The target is a signal recognition particle SRP54 helical bundle domain-containing protein from unclassified Bacillota.

Target sequence: MGLFEDMERLKLRFLTAFEGLARRGVISEDDLTEIIDLVDRLDELSEEEIREKLGRFIPGDTDAHPA

Starting nanobody, numbered sequentially along the chain: QVQLVESGGGLVQAGGSLRLSCAASGNIGNVSLTGWYRQTPGSQRELVATIILPRNRPAGNTNYVDSVKGRFTISGDNAKNTVYLQMSSLKPEDTAVYYCNLDKVDEDTGEEYSYWGQGTQVTVSS

Structure prediction before any mutation:
Amino acid sequence: MGLFEDMERLKLRFLTAFEGLARRGVISEDDLTEIIDLVDRLDELSEEEIREKLGRFIPGDTDAHPA
Amino acid sequence: QVQLVESGGGLVQAGGSLRLSCAASGNIGNVSLTGWYRQTPGSQRELVATIILPRNRPAGNTNYVDSVKGRFTISGDNAKNTVYLQMSSLKPEDTAVYYCNLDKVDEDTGEEYSYWGQGTQVTVSS
């Protein structure tokens, strides 16, 4: 009960935040599409993979990925 | 400020099918987590299925409790702000009041909001 619902609420929080960033122009629509795909598979990613793959889209939270 | 209205419940024989609808009105936000829960007297509400609904993109991730996998399907229609639960191969054990739930997060404050419908009775006779 708790873990299943906790993961889905975490996905909701990520998507809410990133959709907001896209709407404000901080990330692109292409970035948002990639983020949605990653968040859909969030339970399949290790903590390291989450930091690597999603961290590049969060300004100042982790090392933003240079192009 | 979100209202949820469930419909589609009723009496059905074991092996039968029903489709529940949950119509949302009000400010549901740009992304919502919508789910179906069920409850029998004397028990806590139990999660049945969830779906993530972005406003401007196809419905996202779906999940089910093990006891309904392969029998129930959750789906969304963003144009109508409506979520469906298609129930097939119904068993007497599926008899319950089914509630629709919608969760959203305010993108500016991070506050969570949770809304519930009034419930719809599903009765499966043997």
């Amino acid at each position: 009960m708790g873990l299943f619902e906790d993961m889905e609420r975490l996905k909701l929080r990520f998507l809410t935040a990133f959709e907001g960033l896209a709407r404000r122009g901080v990330i692109s629509e292409d970035d948002l599409t990639e983020i949605i795909d990653l968040v859909d598979r969030l339970d399949e990613l290790s903590e390291e993979e989450i930091r690597e793959k999603l961290g590049r889209f969060i300004p100042g939270d982790t090392d933003a990925h240079p192009a | 400020q979100v209202q949820l209205v469930e419909s589609g419940g009723g009496l059905v024989q074991a092996g039968g099918s029903l489709r529940l609808s949950c119509a949302a009105s009000g400010n549901i936000g740009n992304v919502s987590l919508t789910g179906w829960y069920r409850q029998t007297p004397g028990s806590q509400r139990e999660l049945v299925a969830t779906i993530i609904l972005p406003r401007n993109r196809p419905a996202g991730n779906t999940n089910y409790v093990d006891s309904v996998k392969g029998r129930f399907t959750i789906s969304g229609d963003n144009a109508k702000n409506t979520v469906y639960l298609q129930m097939s191969s119904l068993k007497p054990e599926d008899t319950a009041v089914y509630y629709c739930n919608l969760d959203k997060v305010d993108e500016d404050t991070g506050e969570e909001y949770s809304y519930w419908g009034q419930g719809t009775q599903v009765t499966v006779s043997s």

All structures and binding outcomes here are computational predictions, and none has been measured.

G110R appears to have no effect on predicted binding to the target. In the binder's CDR3, G110 makes a backbone hydrogen bond to target R13. The arginine gives that up and only grazes target A67, while binder E112 stops packing against R13. These contacts seem to be dispensable. The starting design remains the reference, the best design so far, on which each new variant is built and against which it is judged.

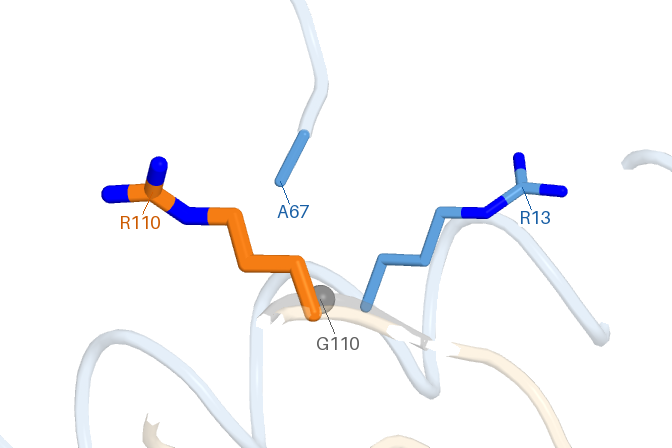
G110R near target R13 and A67, with the old side chain in gray, the new one in orange and target residues in blue. Dashes in these pictures mark polar contacts in a single prediction; only those that persist from model to model count as bonds in the text.

After D103L, predicted binding improves. The CDR3 aspartate forms a salt bridge with target R9, whereas leucine rests against both R9 and L12. Binder E112 picks up a salt bridge with R9, so the likely benefit is extra nonpolar contact without leaving that charge unpaired. D103L joins the reference.

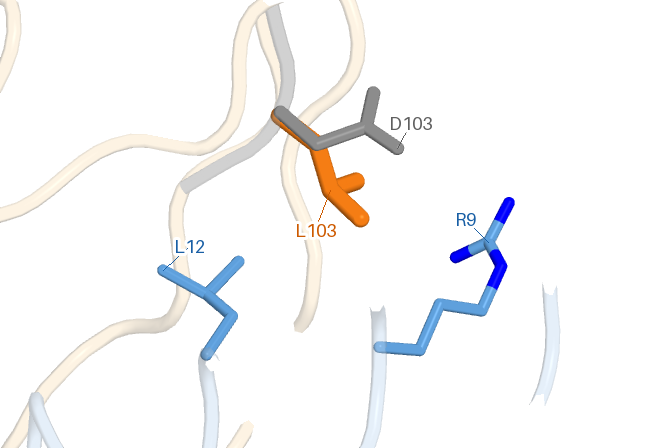
D103L beside target R9 and L12.

With L33F present, the binder's hold on the target is expected to loosen. Either side chain at this CDR1 position lies against target E8 and L12, but the neighbors shift. Among other changes, binder I52 trades target L15 for L12, and binder L103 loses L12. The ring may disturb the surrounding packing, and the reference keeps L33.

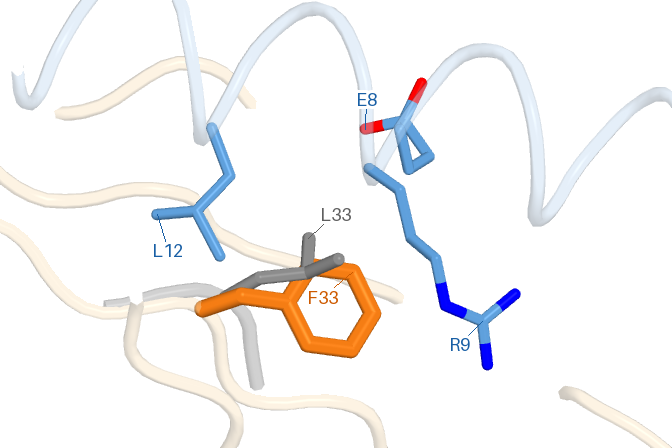
L33F with target E8, R9 and L12.

If V31S+T50R is introduced, binding is predicted to weaken. In CDR1, V31 touches target L12, L15 and E19, and serine exchanges that packing for hydrogen bonds to E19. In CDR2, T50 scarcely meets the target, while arginine puts a positive charge near target R9. Lost nonpolar contact and charge repulsion could each outweigh the gains elsewhere, which include a salt bridge from binder R57 to target E29. Neither mutation is kept.

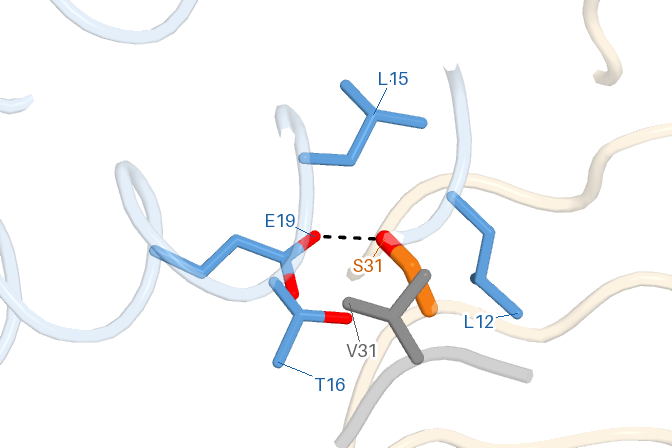
V31S with target L12, L15, T16 and E19.

The bottom line on I52W+V105N is much poorer predicted binding. Tryptophan in CDR2 keeps the isoleucine's contacts with target K11 and L15 and adds L12. Asparagine in CDR3 keeps the valine's contacts with target L12 and R13 and adds T16. However, hydrogen bonds from binder N63 to target E8 and from binder G110 to target R13 disappear. A polar amide against leucine may be costly, or the large ring may displace its neighbors. Both mutations are dropped.

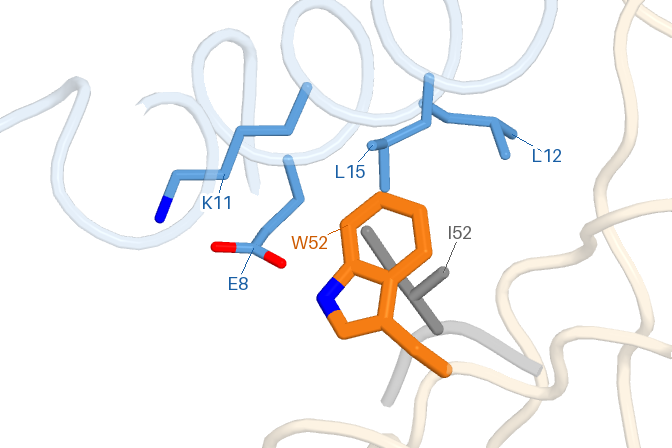
I52W among target E8, K11, L12 and L15.

L103D+G110L appears to impair binding in the model. Restoring the binder's aspartate recovers its salt bridge with target R9 but sacrifices the leucine's packing against R9 and L12. At binder position 110, leucine loses the backbone hydrogen bond to target R13 and only brushes A17. The result fits the earlier preference for leucine at 103, though G110L may contribute. The reference is unchanged.

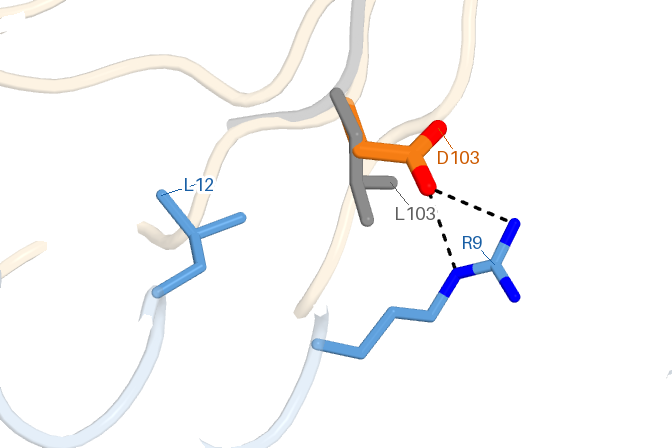
L103D next to target R9 and L12.

Predicted binding after E107F remains comparable. The CDR3 glutamate touches target T16 and forms a salt bridge with R23, while phenylalanine spreads across target T16, A17, G20 and R24. Broader packing plausibly makes up for the lost charge pair without surpassing it, and E107 stays.

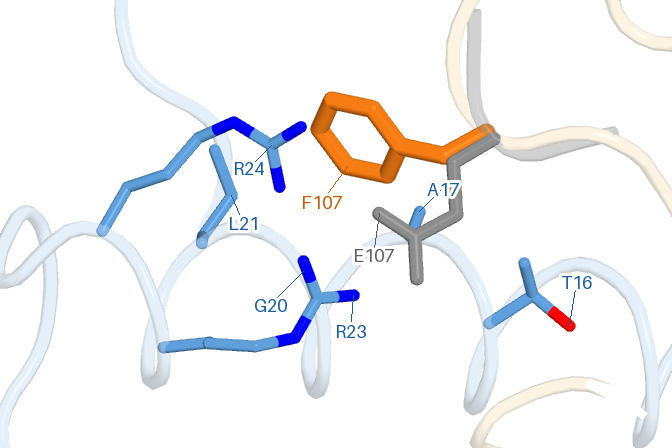
E107F with target T16, A17, G20, R23 and R24.

With I52L in place, the binder's grip is expected to hold steady. Leucine preserves this CDR2 position's contacts with target K11 and L15 and also reaches L12. Elsewhere, binder N61 loses its hydrogen bond to target D40, and binder E107 comes near the like-charged target E19. Small gains and losses may cancel, and the mutation is not carried forward.

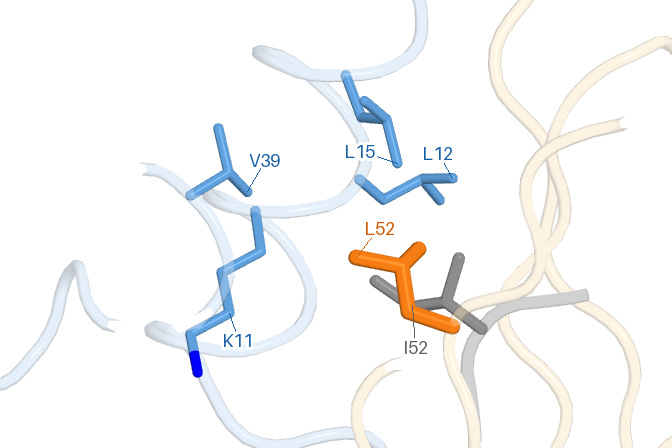
I52L among target K11, L12, L15 and V39.

If P54I is introduced, binding is predicted to improve. The CDR2 proline hardly reaches target E19, but isoleucine settles against target L15 and I36. A nearly idle position now covers hydrophobic side chains, which probably explains the gain. Nearby, binder N30 gains contact with target E19, and binder V31 trades target L12 for T16. The reference now carries P54I+D103L.

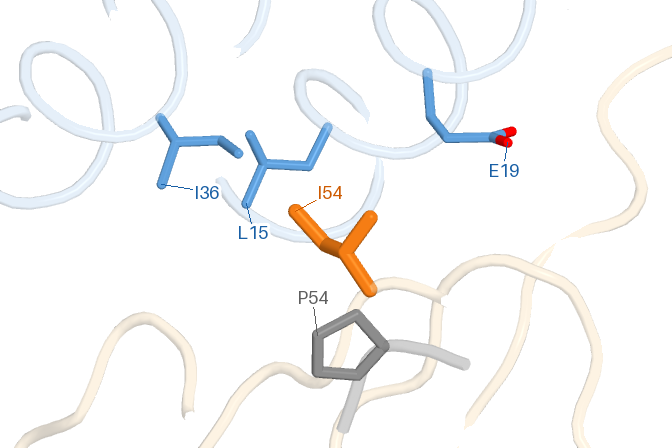
P54I with target L15, E19 and I36.

For I52W alone, the bottom line is essentially unchanged predicted binding. Tryptophan again adds target L12 to the isoleucine's K11 and L15 contacts, and binder N63 again loses its hydrogen bond to target E8. This tolerance casts suspicion on V105N in the earlier pair, although the reference has since acquired P54I, so the comparison is imperfect. The tryptophan is not adopted.

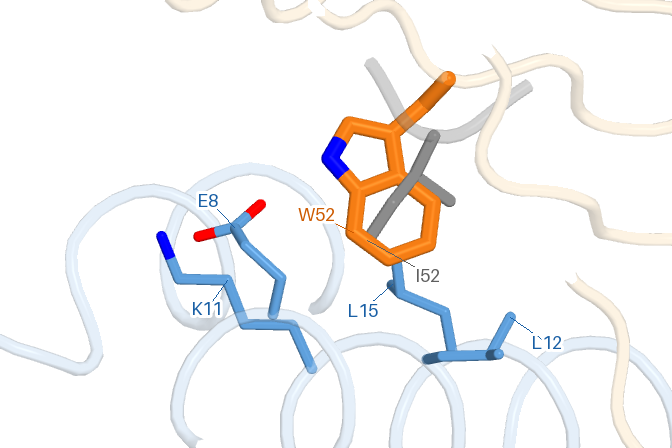
I52W beside target E8, K11, L12 and L15.

T34V+I52F appears to improve modelled binding. Phenylalanine in CDR2 covers target L12 as well as the K11 and L15 that isoleucine reaches, and an aromatic ring is a reasonable match for leucines and the nonpolar stem of a lysine. Yet leucine and tryptophan reach the same residues with no benefit. Position 34 in CDR1 has no lasting target contact before or after, though valine could influence how the loop sits. The gain could come from either mutation or their combination, and both enter the reference.

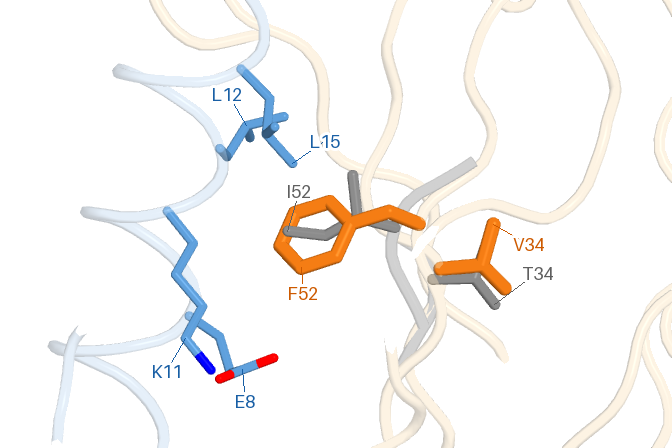
I52F and T34V, shown with target E8, K11, L12 and L15.

After L33W, computed binding stays comparable. Tryptophan retains the CDR1 leucine's packing against target E8 and L12 and adds a hydrogen bond to E8. That may be offset by lost hydrogen bonds from binder T50 to target E8 and from binder Y37 to target E5. Since this larger ring is tolerated, size alone is unlikely to explain the L33F result. The reference retains leucine.

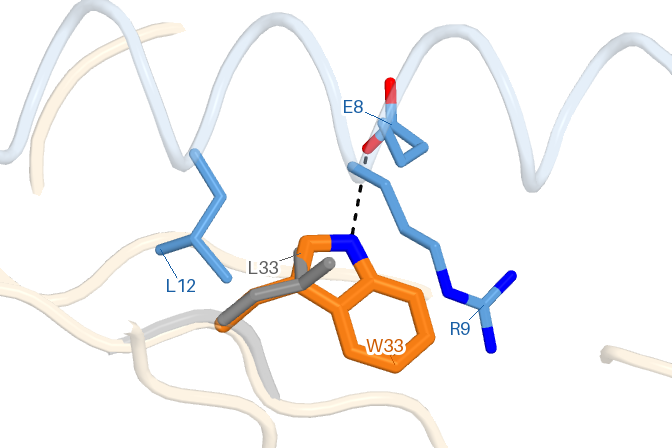
L33W next to target E8, R9 and L12.

With S32N+I54Y present, the binder's hold is predicted to loosen. Position 32 in CDR1 only skims target L12 as either residue. In CDR2, tyrosine keeps the isoleucine's contact with target I36 but loses L15, and neighboring binder R55 loses its salt bridge with target E19. The contacts point toward a poorer fit at 54, without ruling out an effect of S32N. The pair is set aside.

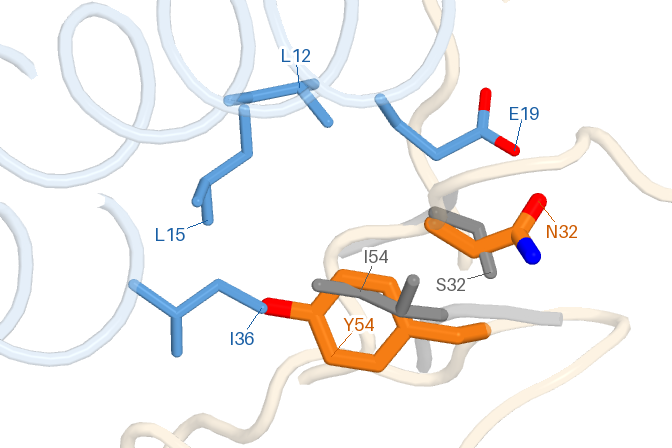
I54Y and S32N with target L12, L15, E19 and I36.

If L103Y is introduced, binding is expected to stay about the same. Like leucine, tyrosine lies against target R9 and L12, suggesting that this CDR3 site accepts different shapes of nonpolar surface. Some packing is gained nearby, while salt bridges from binder E112 to target R9 and from binder R55 to target E29 are lost. L103 stays.

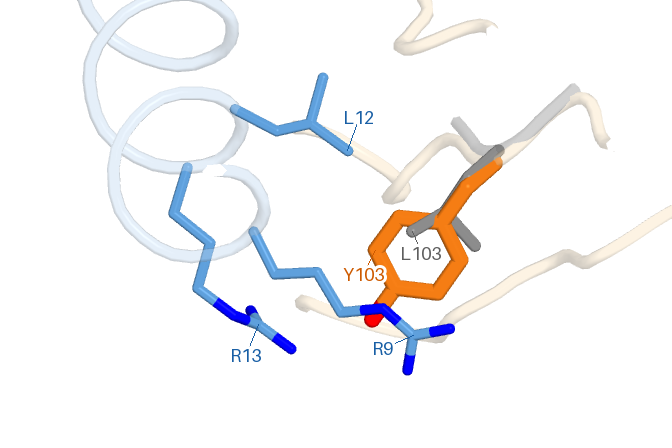
L103Y beside target R9, L12 and R13.

The bottom line on F52R+L103V is poorer predicted binding. Arginine in CDR2 forms salt bridges with target E8 and D40 and still touches L15, but gives up the ring's contacts with K11 and L12. Binder T50 also loses its hydrogen bond to target E8. Valine in CDR3 keeps the leucine's partners, target R9 and L12, so the larger visible disruption is around 52, although either mutation could matter. Neither is retained.

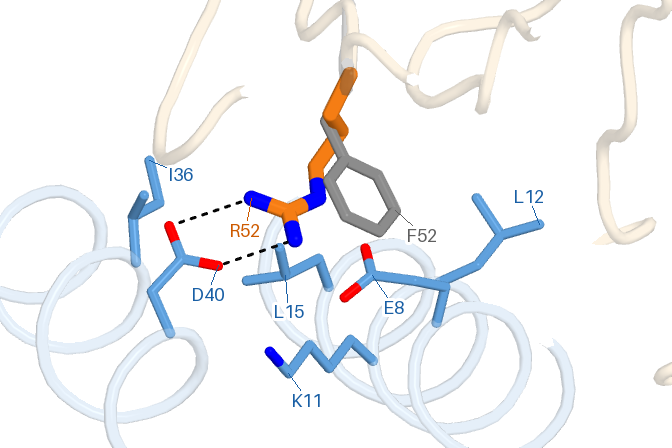
F52R among target E8, K11, L12, L15, I36 and D40.

I54V appears to weaken predicted binding. Valine is just one carbon smaller than isoleucine, yet it makes only glancing contact with target L15 and I36, where isoleucine packs against them. This single mutation is good evidence that the CDR2 side chain needs enough reach to span the hydrophobic patch. The reference keeps I54.

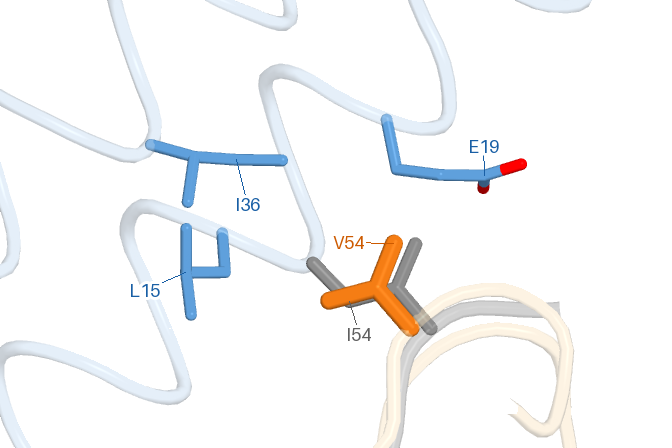
I54V near target L15, E19 and I36.

Modelled binding after G110Q remains comparable. Glutamine preserves the glycine's backbone hydrogen bond to target R13, and binder E112 regains packing against that arginine. The new CDR3 side chain finds no partner of its own, which may be why it adds nothing. It is not carried forward.

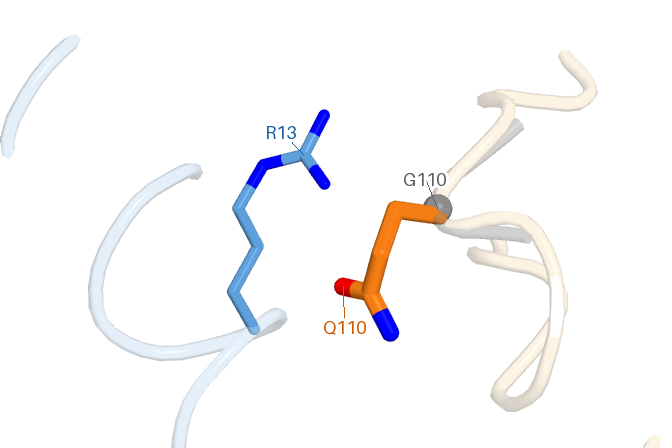
G110Q beside target R13.

With L33D+I54Y in place, the binder's hold is expected to loosen sharply. Aspartate in CDR1 still touches target L12, but puts a negative charge beside target E8, where leucine offers neutral packing. Binder framework residues Y37 and L47 also lose contact with target E5. Tyrosine in CDR2 this time keeps the isoleucine's contacts with both target L15 and I36. Repulsion at 33 is a plausible cause, but I54Y also appears in an earlier weaker variant and may share the blame. Both are discarded.

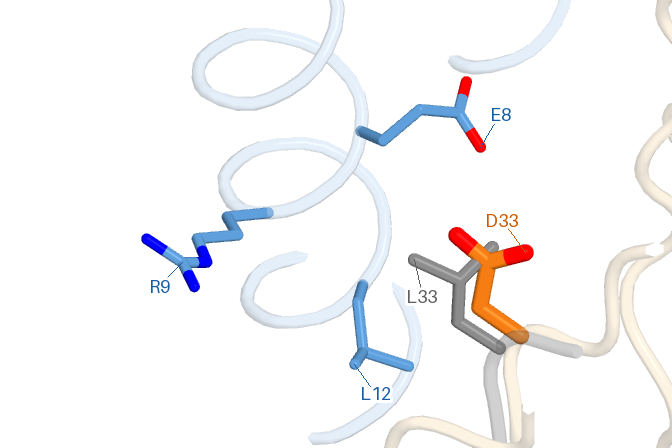
L33D with target E8, R9 and L12.

If F52R is introduced alone, binding is predicted to weaken. Arginine keeps contact with target L15 and pairs with D40, but loses the phenylalanine's packing against K11 and L12. Hydrogen bonds from binder Y37 to target E5 and from binder T50 to target E8 go too. The salt bridge seems not to repay these losses, and F52R needs no help from L103V to do harm. F52 stays.

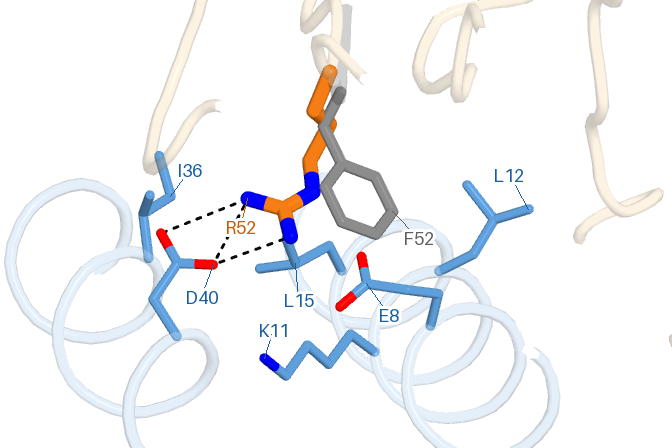
F52R with target E8, K11, L12, L15, I36 and D40.

The best design overall carries T34V+I52F+P54I+D103L. It is predicted to bind far better than the starting nanobody, and its interface is modelled with confidence.

Final sequence: QVQLVESGGGLVQAGGSLRLSCAASGNIGNVSLVGWYRQTPGSQRELVATIFLIRNRPAGNTNYVDSVKGRFTISGDNAKNTVYLQMSSLKPEDTAVYYCNLLKVDEDTGEEYSYWGQGTQVTVSS

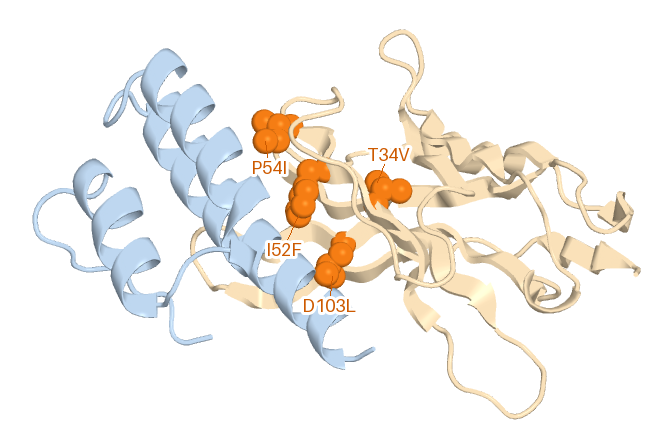
The whole final complex, with the target in pale blue, the binder in pale orange and side chains that differ from the start as orange spheres.

The predictions favor a binder that covers the target's helical hydrophobic patch at L12, L15 and I36. Isoleucine does best among the residues tried at binder position 54, where it spans target L15 and I36. Position 103 favors nonpolar surface against target R9 and L12, from leucine or about equally from tyrosine. Position 52 favors a hydrophobic side chain over target K11, L12 and L15, with the best result coming from phenylalanine together with T34V. Binder V31, L33 and V105 complete this core.

Around it, the favored design keeps polar partners for the target's charges: binder Y37 with target E5, T50 with target E8, R55 with target E19 and E29, E107 with target R23 and R24, and E112 with target R9 and R13. Binder framework residues L47, N63 and V65 cover target F4. Binder positions 107 and 110 tolerate the single mutations tried but gain nothing from them.

The predictions argue against shortening the side chain at 54, placing phenylalanine at 33, or trading core packing for a salt bridge at 52 or 103. With less certainty, because the evidence comes from paired mutations, they also disfavor small polar residues at 31 and 105, tyrosine at 54, and like charges beside target E8 or R9.